# Fitting a nanobody to a helical surface of an Rpn family protein

A helical surface that mixes leucine, valine and methionine with glutamate, aspartate and lysine poses an awkward chemical problem. A binder has to cover the nonpolar groups without stranding the charged ones, which give up water as they are buried. Here that surface belonged to an Rpn family recombination-promoting nuclease/putative transposase from Oscillatoriales. All structures and outcomes below were computed with a model, so they are plausible but unmeasured.

Target sequence: MNAELSQKDAEIFQKDAQIKQGLLLGIEMGLKFRFGDEAVGILSEISAINDVKLLQEIISQIYQISSTDELRKLYIE

Starting nanobody: EVQLVESGGGVVQPGGSLRLSCVASRIPLGLSYMAWYRQTPGNQRDWLATIFSFGLTDYADSVKGRFTVSRDNAKNTVYLQMNSLRPEDTALYYCRDTVFGYWGQGTLVTVSS

Predicted starting complex, target first:
């Protein structure tokens, strides 16, 4: 039980990190396309987010917002 | 196992330059967000710079204009070019994969006259 659970927990962690990496790559591309280098500060903030559902919401909004400040409202307060 | 190995630290006079390297095994650095941190005794690790997968870079105000982060994907290596070094830059320098959370063991930089 302990070794099997530890192995399963490690597999889930690795899978979640891979999903996070893919979402962050998409967010980076979208931010760079829309806002260029000025987006680097918000990308640094977003890269610290571990919540996959929040990252999914962020990537869905990138092409609908008018400024990076609007995107910050999704994950700050 | 994933390993991050920093090198290039040493002793340098104020105003001098050093280039640090961070070589990764078993993780492609070109797909990771790689960051540099430094630590002085008794303090937390301070973020210095991040390089993102598609060429964006970000810097702490304390090093902006003096330090440059770069990457060579063919060598799976991230660099930190440190210019105009000051005594307050004396620290143990770490690289980190911010997505998977791996840390290197650190390389010591001493800036003294």
């Amino acid at each position: 039980m302990n070794a099997e659970l530890s192995q399963k927990d490690a597999e889930i962690f690795q899978k979640d990190a891979q999903i996070k990496q893919g979402l962050l790559l998409g967010i980076e591309m979208g931010l760079k396309f829309r806002f260029g280098d000025e987006a680097v500060g918000i990308l640094s903030e977003i890269s610290a987010i571990n919540d996959v559902k929040l990252l999914q919401e962020i990537i869905s909004q990138i092409y609908q917002i008018s400024s990076t400040d609007e995107l910050r409202k999704l994950y700050i307060e | 196992e994933v390993q991050l190995v920093e090198s290039g630290g040493g002793v340098v006079q104020p105003g001098g330059s050093l280039r640090l390297s961070c070589v990764a095994s078993r993780i492609p650095l070109g797909l990771s967000y790689m960051a540099w941190y430094r630590q002085t005794p008794g303090n937390q690790r301070d973020w210095l710079a991040t390089i993102f997968s598609f060429g964006l870079t970000d810097y702490a105000d304390s090093v902006k204009g003096r330090f440059t982060v770069s990457r060579d994907n063919a060598k799976n290596t991230v660099y930190l070019q440190m210019n105009s070094l000051r005594p307050e830059d004396t620290a143990l320098y770490y690289c980190r994969d911010t997505v998977f959370g791996y840390w290197g063991q650190g390389t010591l930089v001493t800036v003294s006259s």

Residues are numbered sequentially along each chain, not by an antibody scheme. The nanobody used all three of its binding loops: CDR1 reached target Q21, L24, E28, L43 and S47, CDR2 met target residues from L25 to S44, and CDR3 lay against target A17 and Q21. Each design was made from the best one so far, called the reference, and compared with it. All mutations were in the binder.

## Design 1: F52A

In CDR2, F52 rested against target V40, L43 and S44. With alanine in its place, the design ranked worse than the starting nanobody. The model could not place the variant reliably, but removing the ring probably left that largely nonpolar patch uncovered.

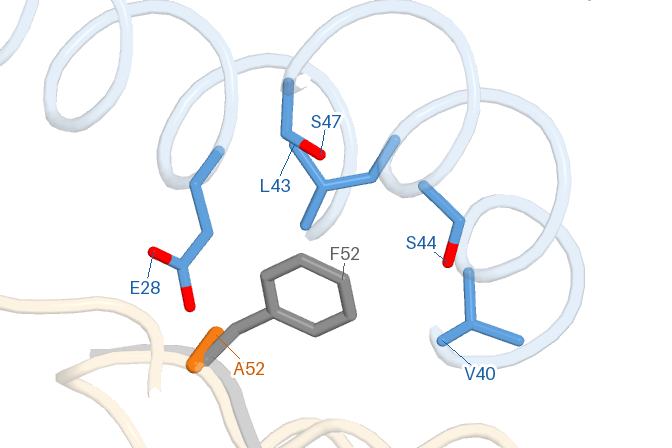
F52A laid onto the reference pose, with the old side chain gray, the new one orange, and target E28, V40, L43, S44 and S47 blue. Throughout, dashed lines are the polar contacts of just the one model drawn; a bond that most other predictions lack is treated as absent in the text.

## Design 2: Y33W

Tryptophan replaced Y33 of CDR1, which touched target L24, E28, L43 and S47 and hydrogen-bonded to E28 and the L24 backbone. The modelled interaction got stronger, and this design became the reference.

W33 lost the bond to the L24 backbone, kept the other contacts and reached target I46. Elsewhere, binder T98 gained a backbone hydrogen bond to target K20 and contact with S47, while binder F100 left target Q21. The indole likely covered more nonpolar surface while still offering E28 a hydrogen bond donor.

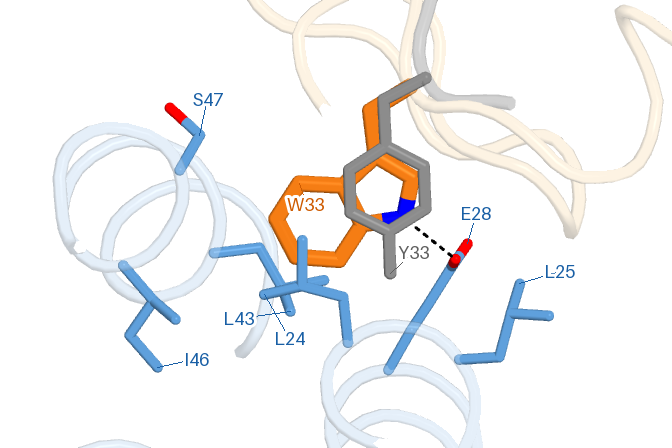
Y33W among target L24, E28, L43, I46 and S47.

## Design 3: F52V

Binder F52, now against target E28, L43 and S44, became valine. The design came out far behind in the prediction, with no dependable pose. Valine is hydrophobic, but its short, branched side chain presumably could not span the surface that the ring had covered.

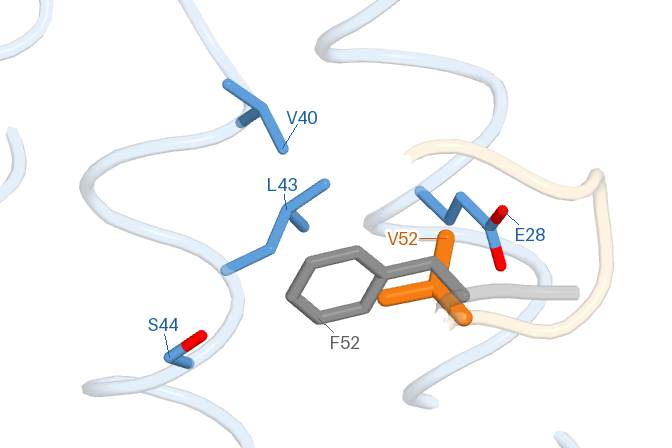
F52V beside target E28, V40, L43 and S44.

## Design 4: F54W

F54 in CDR2 lay on target L25, E28 and M29 and made backbone hydrogen bonds to E28 and K32. Exchanging it for tryptophan was predicted to be deleterious. The resulting geometry was uncertain, though the indole may have been too bulky where the backbone approached the target so closely.

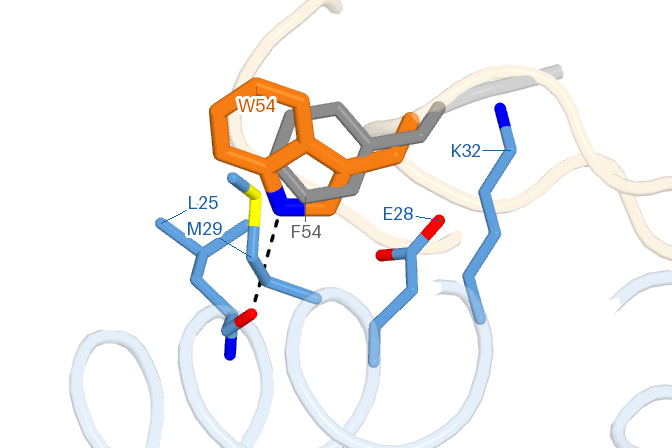
F54W with target L25, E28, M29 and K32.

## Design 5: V99I/G101D

Two CDR3 residues changed together: V99, which touched target Q21, became isoleucine, and G101, which had no steady target contact, became aspartate. The pair was superior by the score, and both mutations entered the reference.

I99 contacted target Q21 and L24 and made a backbone hydrogen bond to K20, whereas D101 found no steady partner. Binder F100 regained target Q21, binder W33 lost target I46, and binder T98 gave up its bond to K20. The longer reach of isoleucine is a plausible explanation, but neither mutation was tested alone.

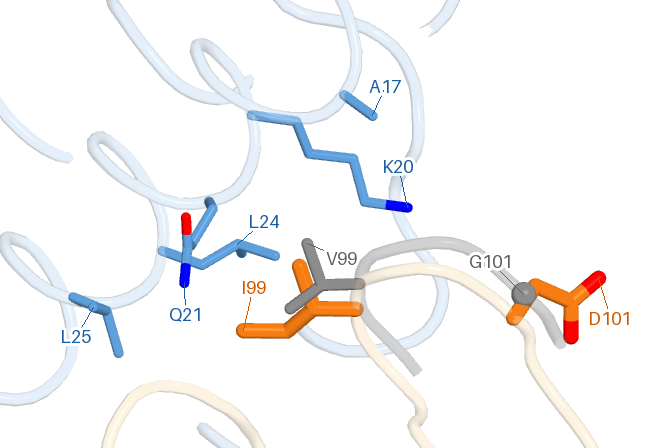
V99I/G101D with target A17, K20, Q21, L24 and L25.

## Design 6: T98S

Serine replaced T98, a CDR3 residue that only grazed target K20 and S47. The modelled interaction got much weaker, and no trustworthy pose emerged. Such light contacts do not explain the loss. Threonine's branched side chain may have helped to shape the loop.

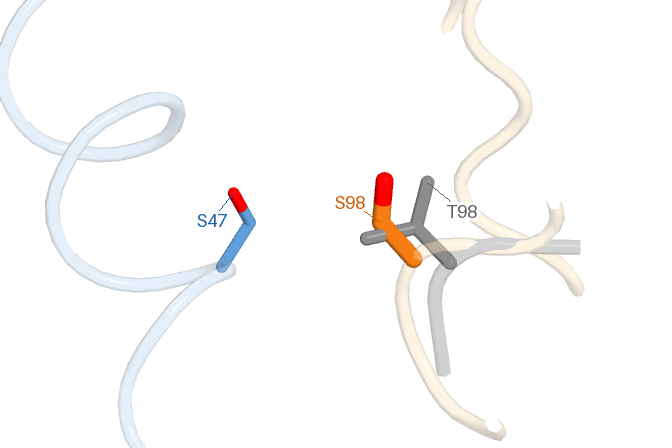
T98S near target S47.

## Design 7: F100N

The ring of F100 in CDR3, which lay over target A17 and Q21, was exchanged for the amide of asparagine. This design ranked worse. N100 no longer reached A17 and scarcely met Q21, and binder F54 lost contact with target L25. A small polar group was probably a poor cover for this stretch of helix.

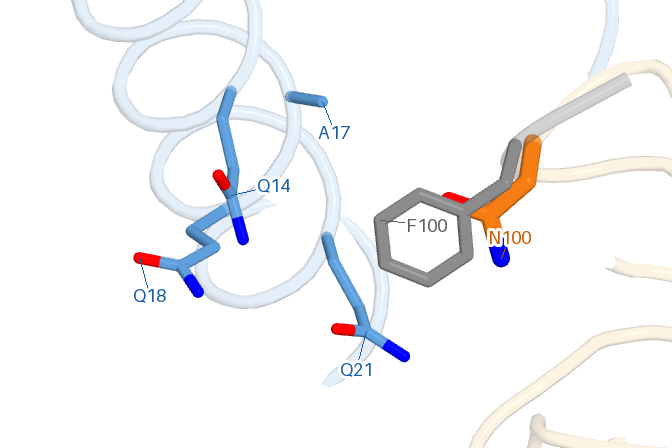
F100N facing target Q14, A17, Q18 and Q21.

## Design 8: S53F

S53 in CDR2 made a backbone hydrogen bond to target E28. Phenylalanine at this position was inferior by the score. F53 kept the bond and added contact with target L25, so the contacts alone do not account for the result. One possibility is that the large ring strained the loop.

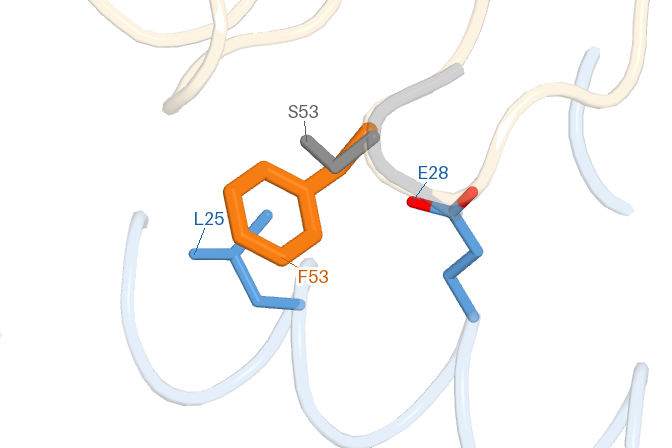
S53F next to target L25 and E28.

## Design 9: F54N

Asparagine took the place of binder F54, which covered target L25, E28 and M29. The mutation was predicted to be strongly deleterious, and the model settled on no clear arrangement. The amide likely could not replace the nonpolar contact around M29.

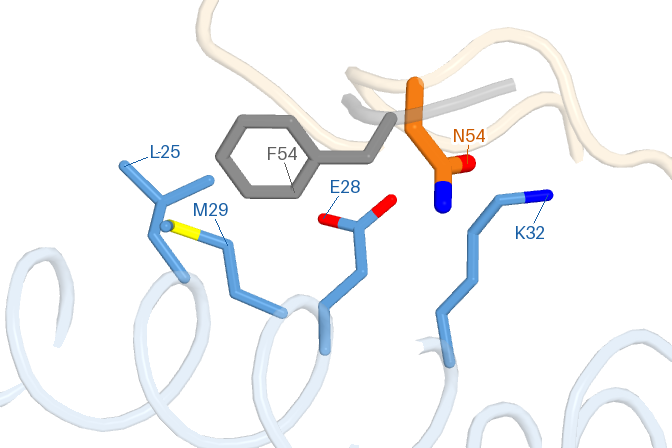
F54N with target L25, E28, M29 and K32.

## Design 10: F54L

The same ring, against target L25, E28 and M29, was next replaced by leucine. This design came out ahead in the prediction and became the reference.

L54 preserved the backbone hydrogen bonds to target E28 and K32 and nestled against E28, M29 and K32. It no longer touched L25, and binder F52 lost its contact with target E28. Leucine may have fitted better between the methionine and the hydrocarbon stems of the charged residues than a flat ring did.

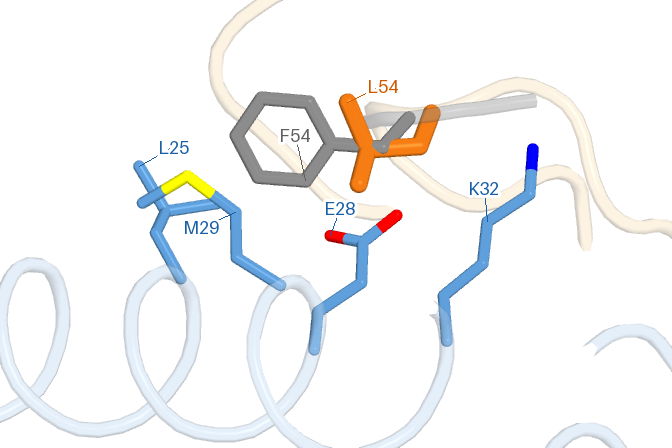
F54L amid target L25, E28, M29 and K32.

## Design 11: T57V

T57 of CDR2, which just brushed target V40, became valine. The change was predicted to be beneficial and was carried forward. V57 touched V40 just as lightly, leaving the gain unexplained by contacts. Swapping a hydroxyl for a methyl keeps the branched shape and may have suited the local environment within the binder.

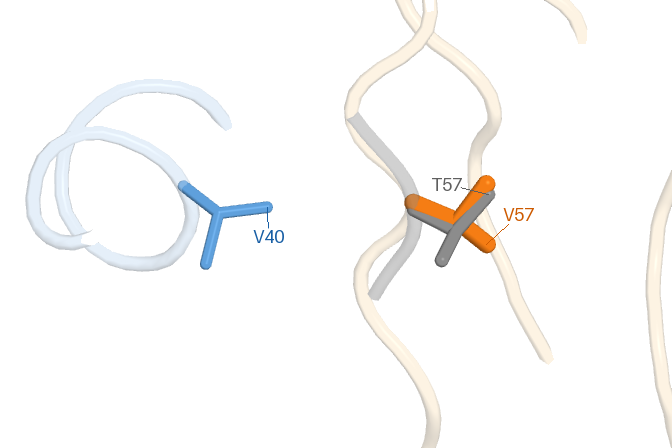
T57V near target V40.

## Design 12: L56R/T98V

Arginine replaced L56 of CDR2, which leaned on target K32, D37 and V40, and valine replaced binder T98, at the fringe of target K20 and S47. The design ranked far worse.

R56 retained contact with target D37 and V40 and formed a salt bridge with D37 and a hydrogen bond to its backbone, but it lost K32. V98 only skimmed target S47. A positive charge near K32 or the missing threonine hydroxyl could have been costly, and the two effects cannot be separated.

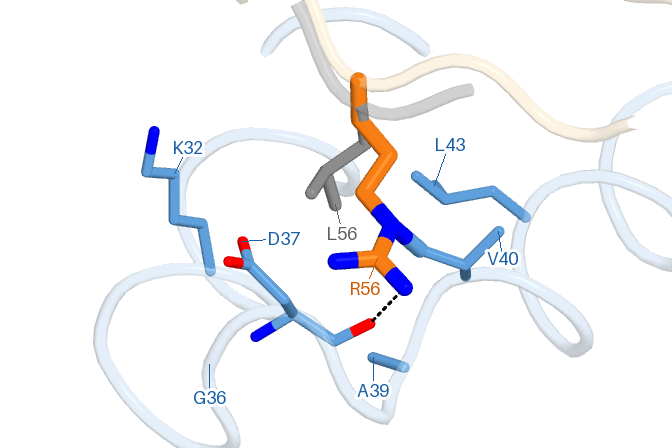
L56R with target K32, D37, V40 and L43.

## Design 13: L54Y/F100Y

Tyrosines replaced both binder L54, which sat against target E28, M29 and K32, and binder F100, which covered target A17 and Q21. The modelled interaction became far weaker.

Y54 kept its backbone hydrogen bonds but no longer packed against K32, and binder F52 regained target E28. Y100 held its contacts and added a hydrogen bond to Q21. Returning a ring to position 54 may have spoiled the fit, although this pair by itself could not assign the blame.

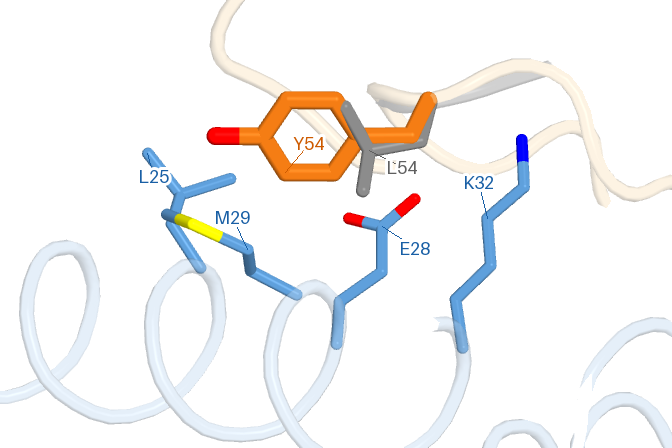
L54Y beside target L25, E28, M29 and K32.

## Design 14: L54I

Binder L54, with its contacts to target E28, M29 and K32, was changed to its isomer isoleucine. By the score, the result was greatly inferior. I54 lost M29 and the backbone hydrogen bond to K32, and binder L56 also lost K32. Branching next to the backbone probably disturbed the loop's close approach, suggesting that shape mattered here as well as hydrophobicity.

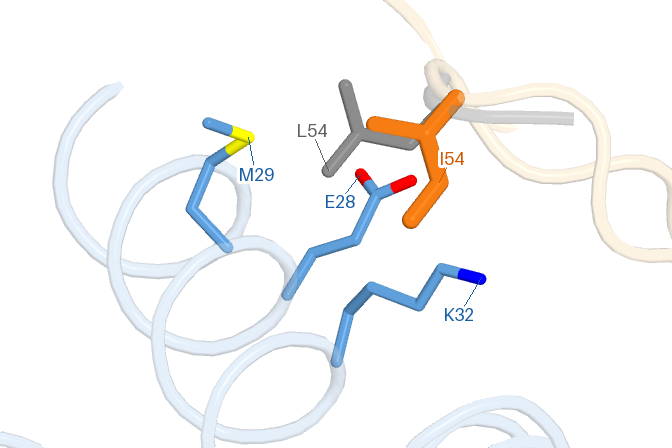
L54I against target E28, M29 and K32.

## Design 15: F100Y

Binder F100, over target A17 and Q21, was now changed to tyrosine on its own. The design fell behind the reference in the prediction. Y100 kept both contacts and hydrogen-bonded to Q21, and binder S53 gained a hydrogen bond to target E28. These bonds perhaps failed to repay the cost of stripping water from the polar groups. The larger loss in design 13 suggests that L54Y had done harm of its own.

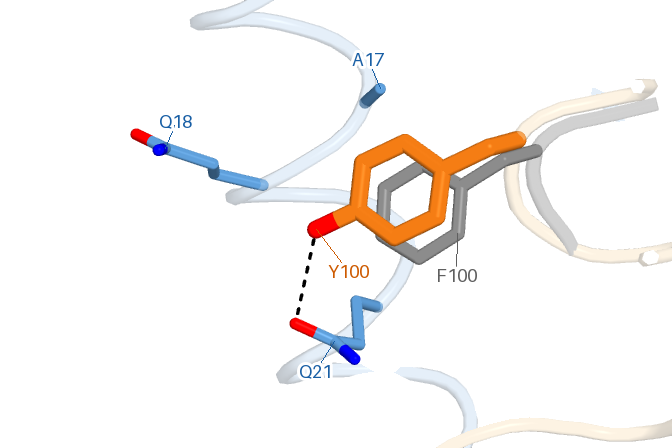
F100Y facing target A17, Q18 and Q21.

## Design 16: W33R

Arginine was substituted for binder W33, which touched target L24, E28, L43 and S47 and hydrogen-bonded to E28. This was predicted to be highly deleterious, and the pose was left unresolved. Although arginine could in principle pair with E28, it was probably a poor substitute for a broad aromatic face between the target leucines.

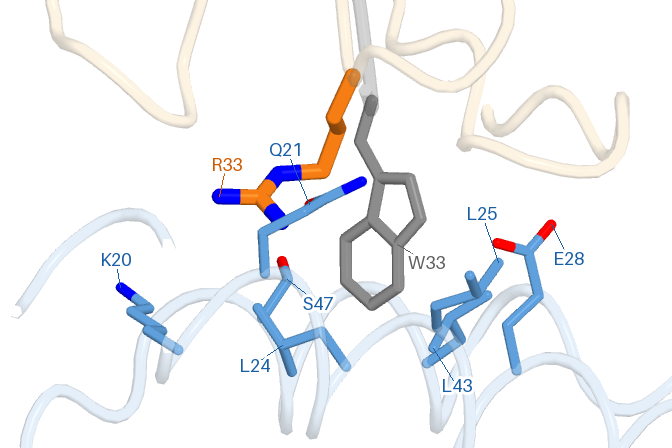
W33R among target K20, L24, E28, L43 and S47.

## Design 17: L56E

Binder L56, resting on target K32, D37 and V40, became glutamate. The design ranked worse. E56 formed a salt bridge with K32 but lost V40 and sat close to the negatively charged D37. Repulsion and lost nonpolar contact likely outweighed the new ion pair.

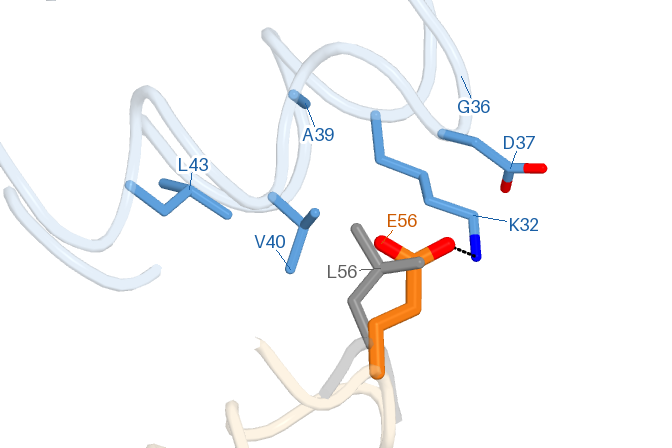
L56E with target K32, D37, V40 and L43.

## Design 18: F52N

Asparagine replaced binder F52 on the patch formed by target V40, L43 and S44. The modelled interaction weakened sharply, and the variant could not be positioned with confidence. As with alanine and valine, the probable cause was the loss of a large nonpolar surface.

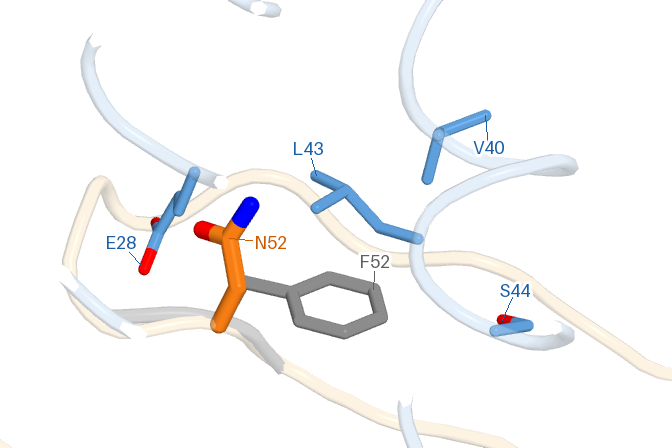
F52N laid onto the reference pose, with target E28, V40, L43 and S44.

## The overall best: Y33W/F54L/T57V/V99I/G101D

Design 11 remained the best. It ranked far better than the starting nanobody, and its interface was predicted with confidence.

Final sequence: EVQLVESGGGVVQPGGSLRLSCVASRIPLGLSWMAWYRQTPGNQRDWLATIFSLGLVDYADSVKGRFTVSRDNAKNTVYLQMNSLRPEDTALYYCRDTIFDYWGQGTLVTVSS

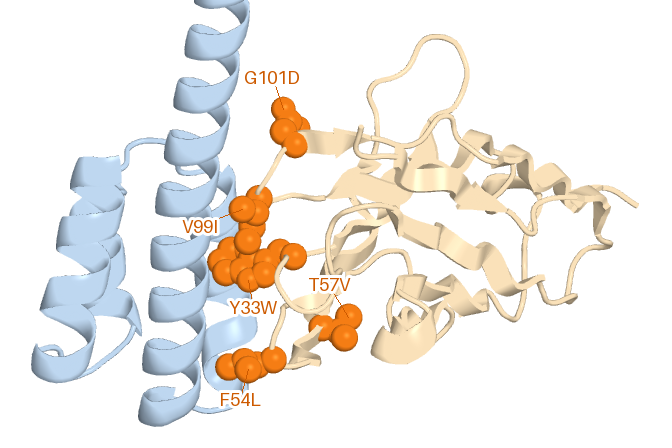
The final complex, with the target pale blue, the binder pale orange and the side chains that differ from the start as orange spheres.

## What this target wants from a binder

The predictions favored well-fitted nonpolar side chains, with the target's K20, Q21, E28 and K32 engaged largely through backbone hydrogen bonds. Aromatic residues did best at the center: tryptophan at binder position 33 covered target L24 and L43 while bonding to E28, and phenylalanine at 52 covered target V40 and L43. Leucine was preferred at binder position 54, beside target M29, and at 56, between the opposite charges of target K32 and D37.

In CDR3, the predictions favored keeping T98 and F100, and they supported I99 and D101 as a pair. Valine was preferred at binder position 57 despite its marginal contact. Binder L31 and D58 supplied hydrogen bonds but were never varied.

The model argued against shrinking position 52, placing a ring at 53, or using an aromatic, polar or beta-branched residue at 54. It also disfavored arginine at 33, glutamate at 56, serine at 98, and asparagine or tyrosine at 100. On this surface, an added salt bridge or hydrogen bond was not enough to ensure stronger predicted binding.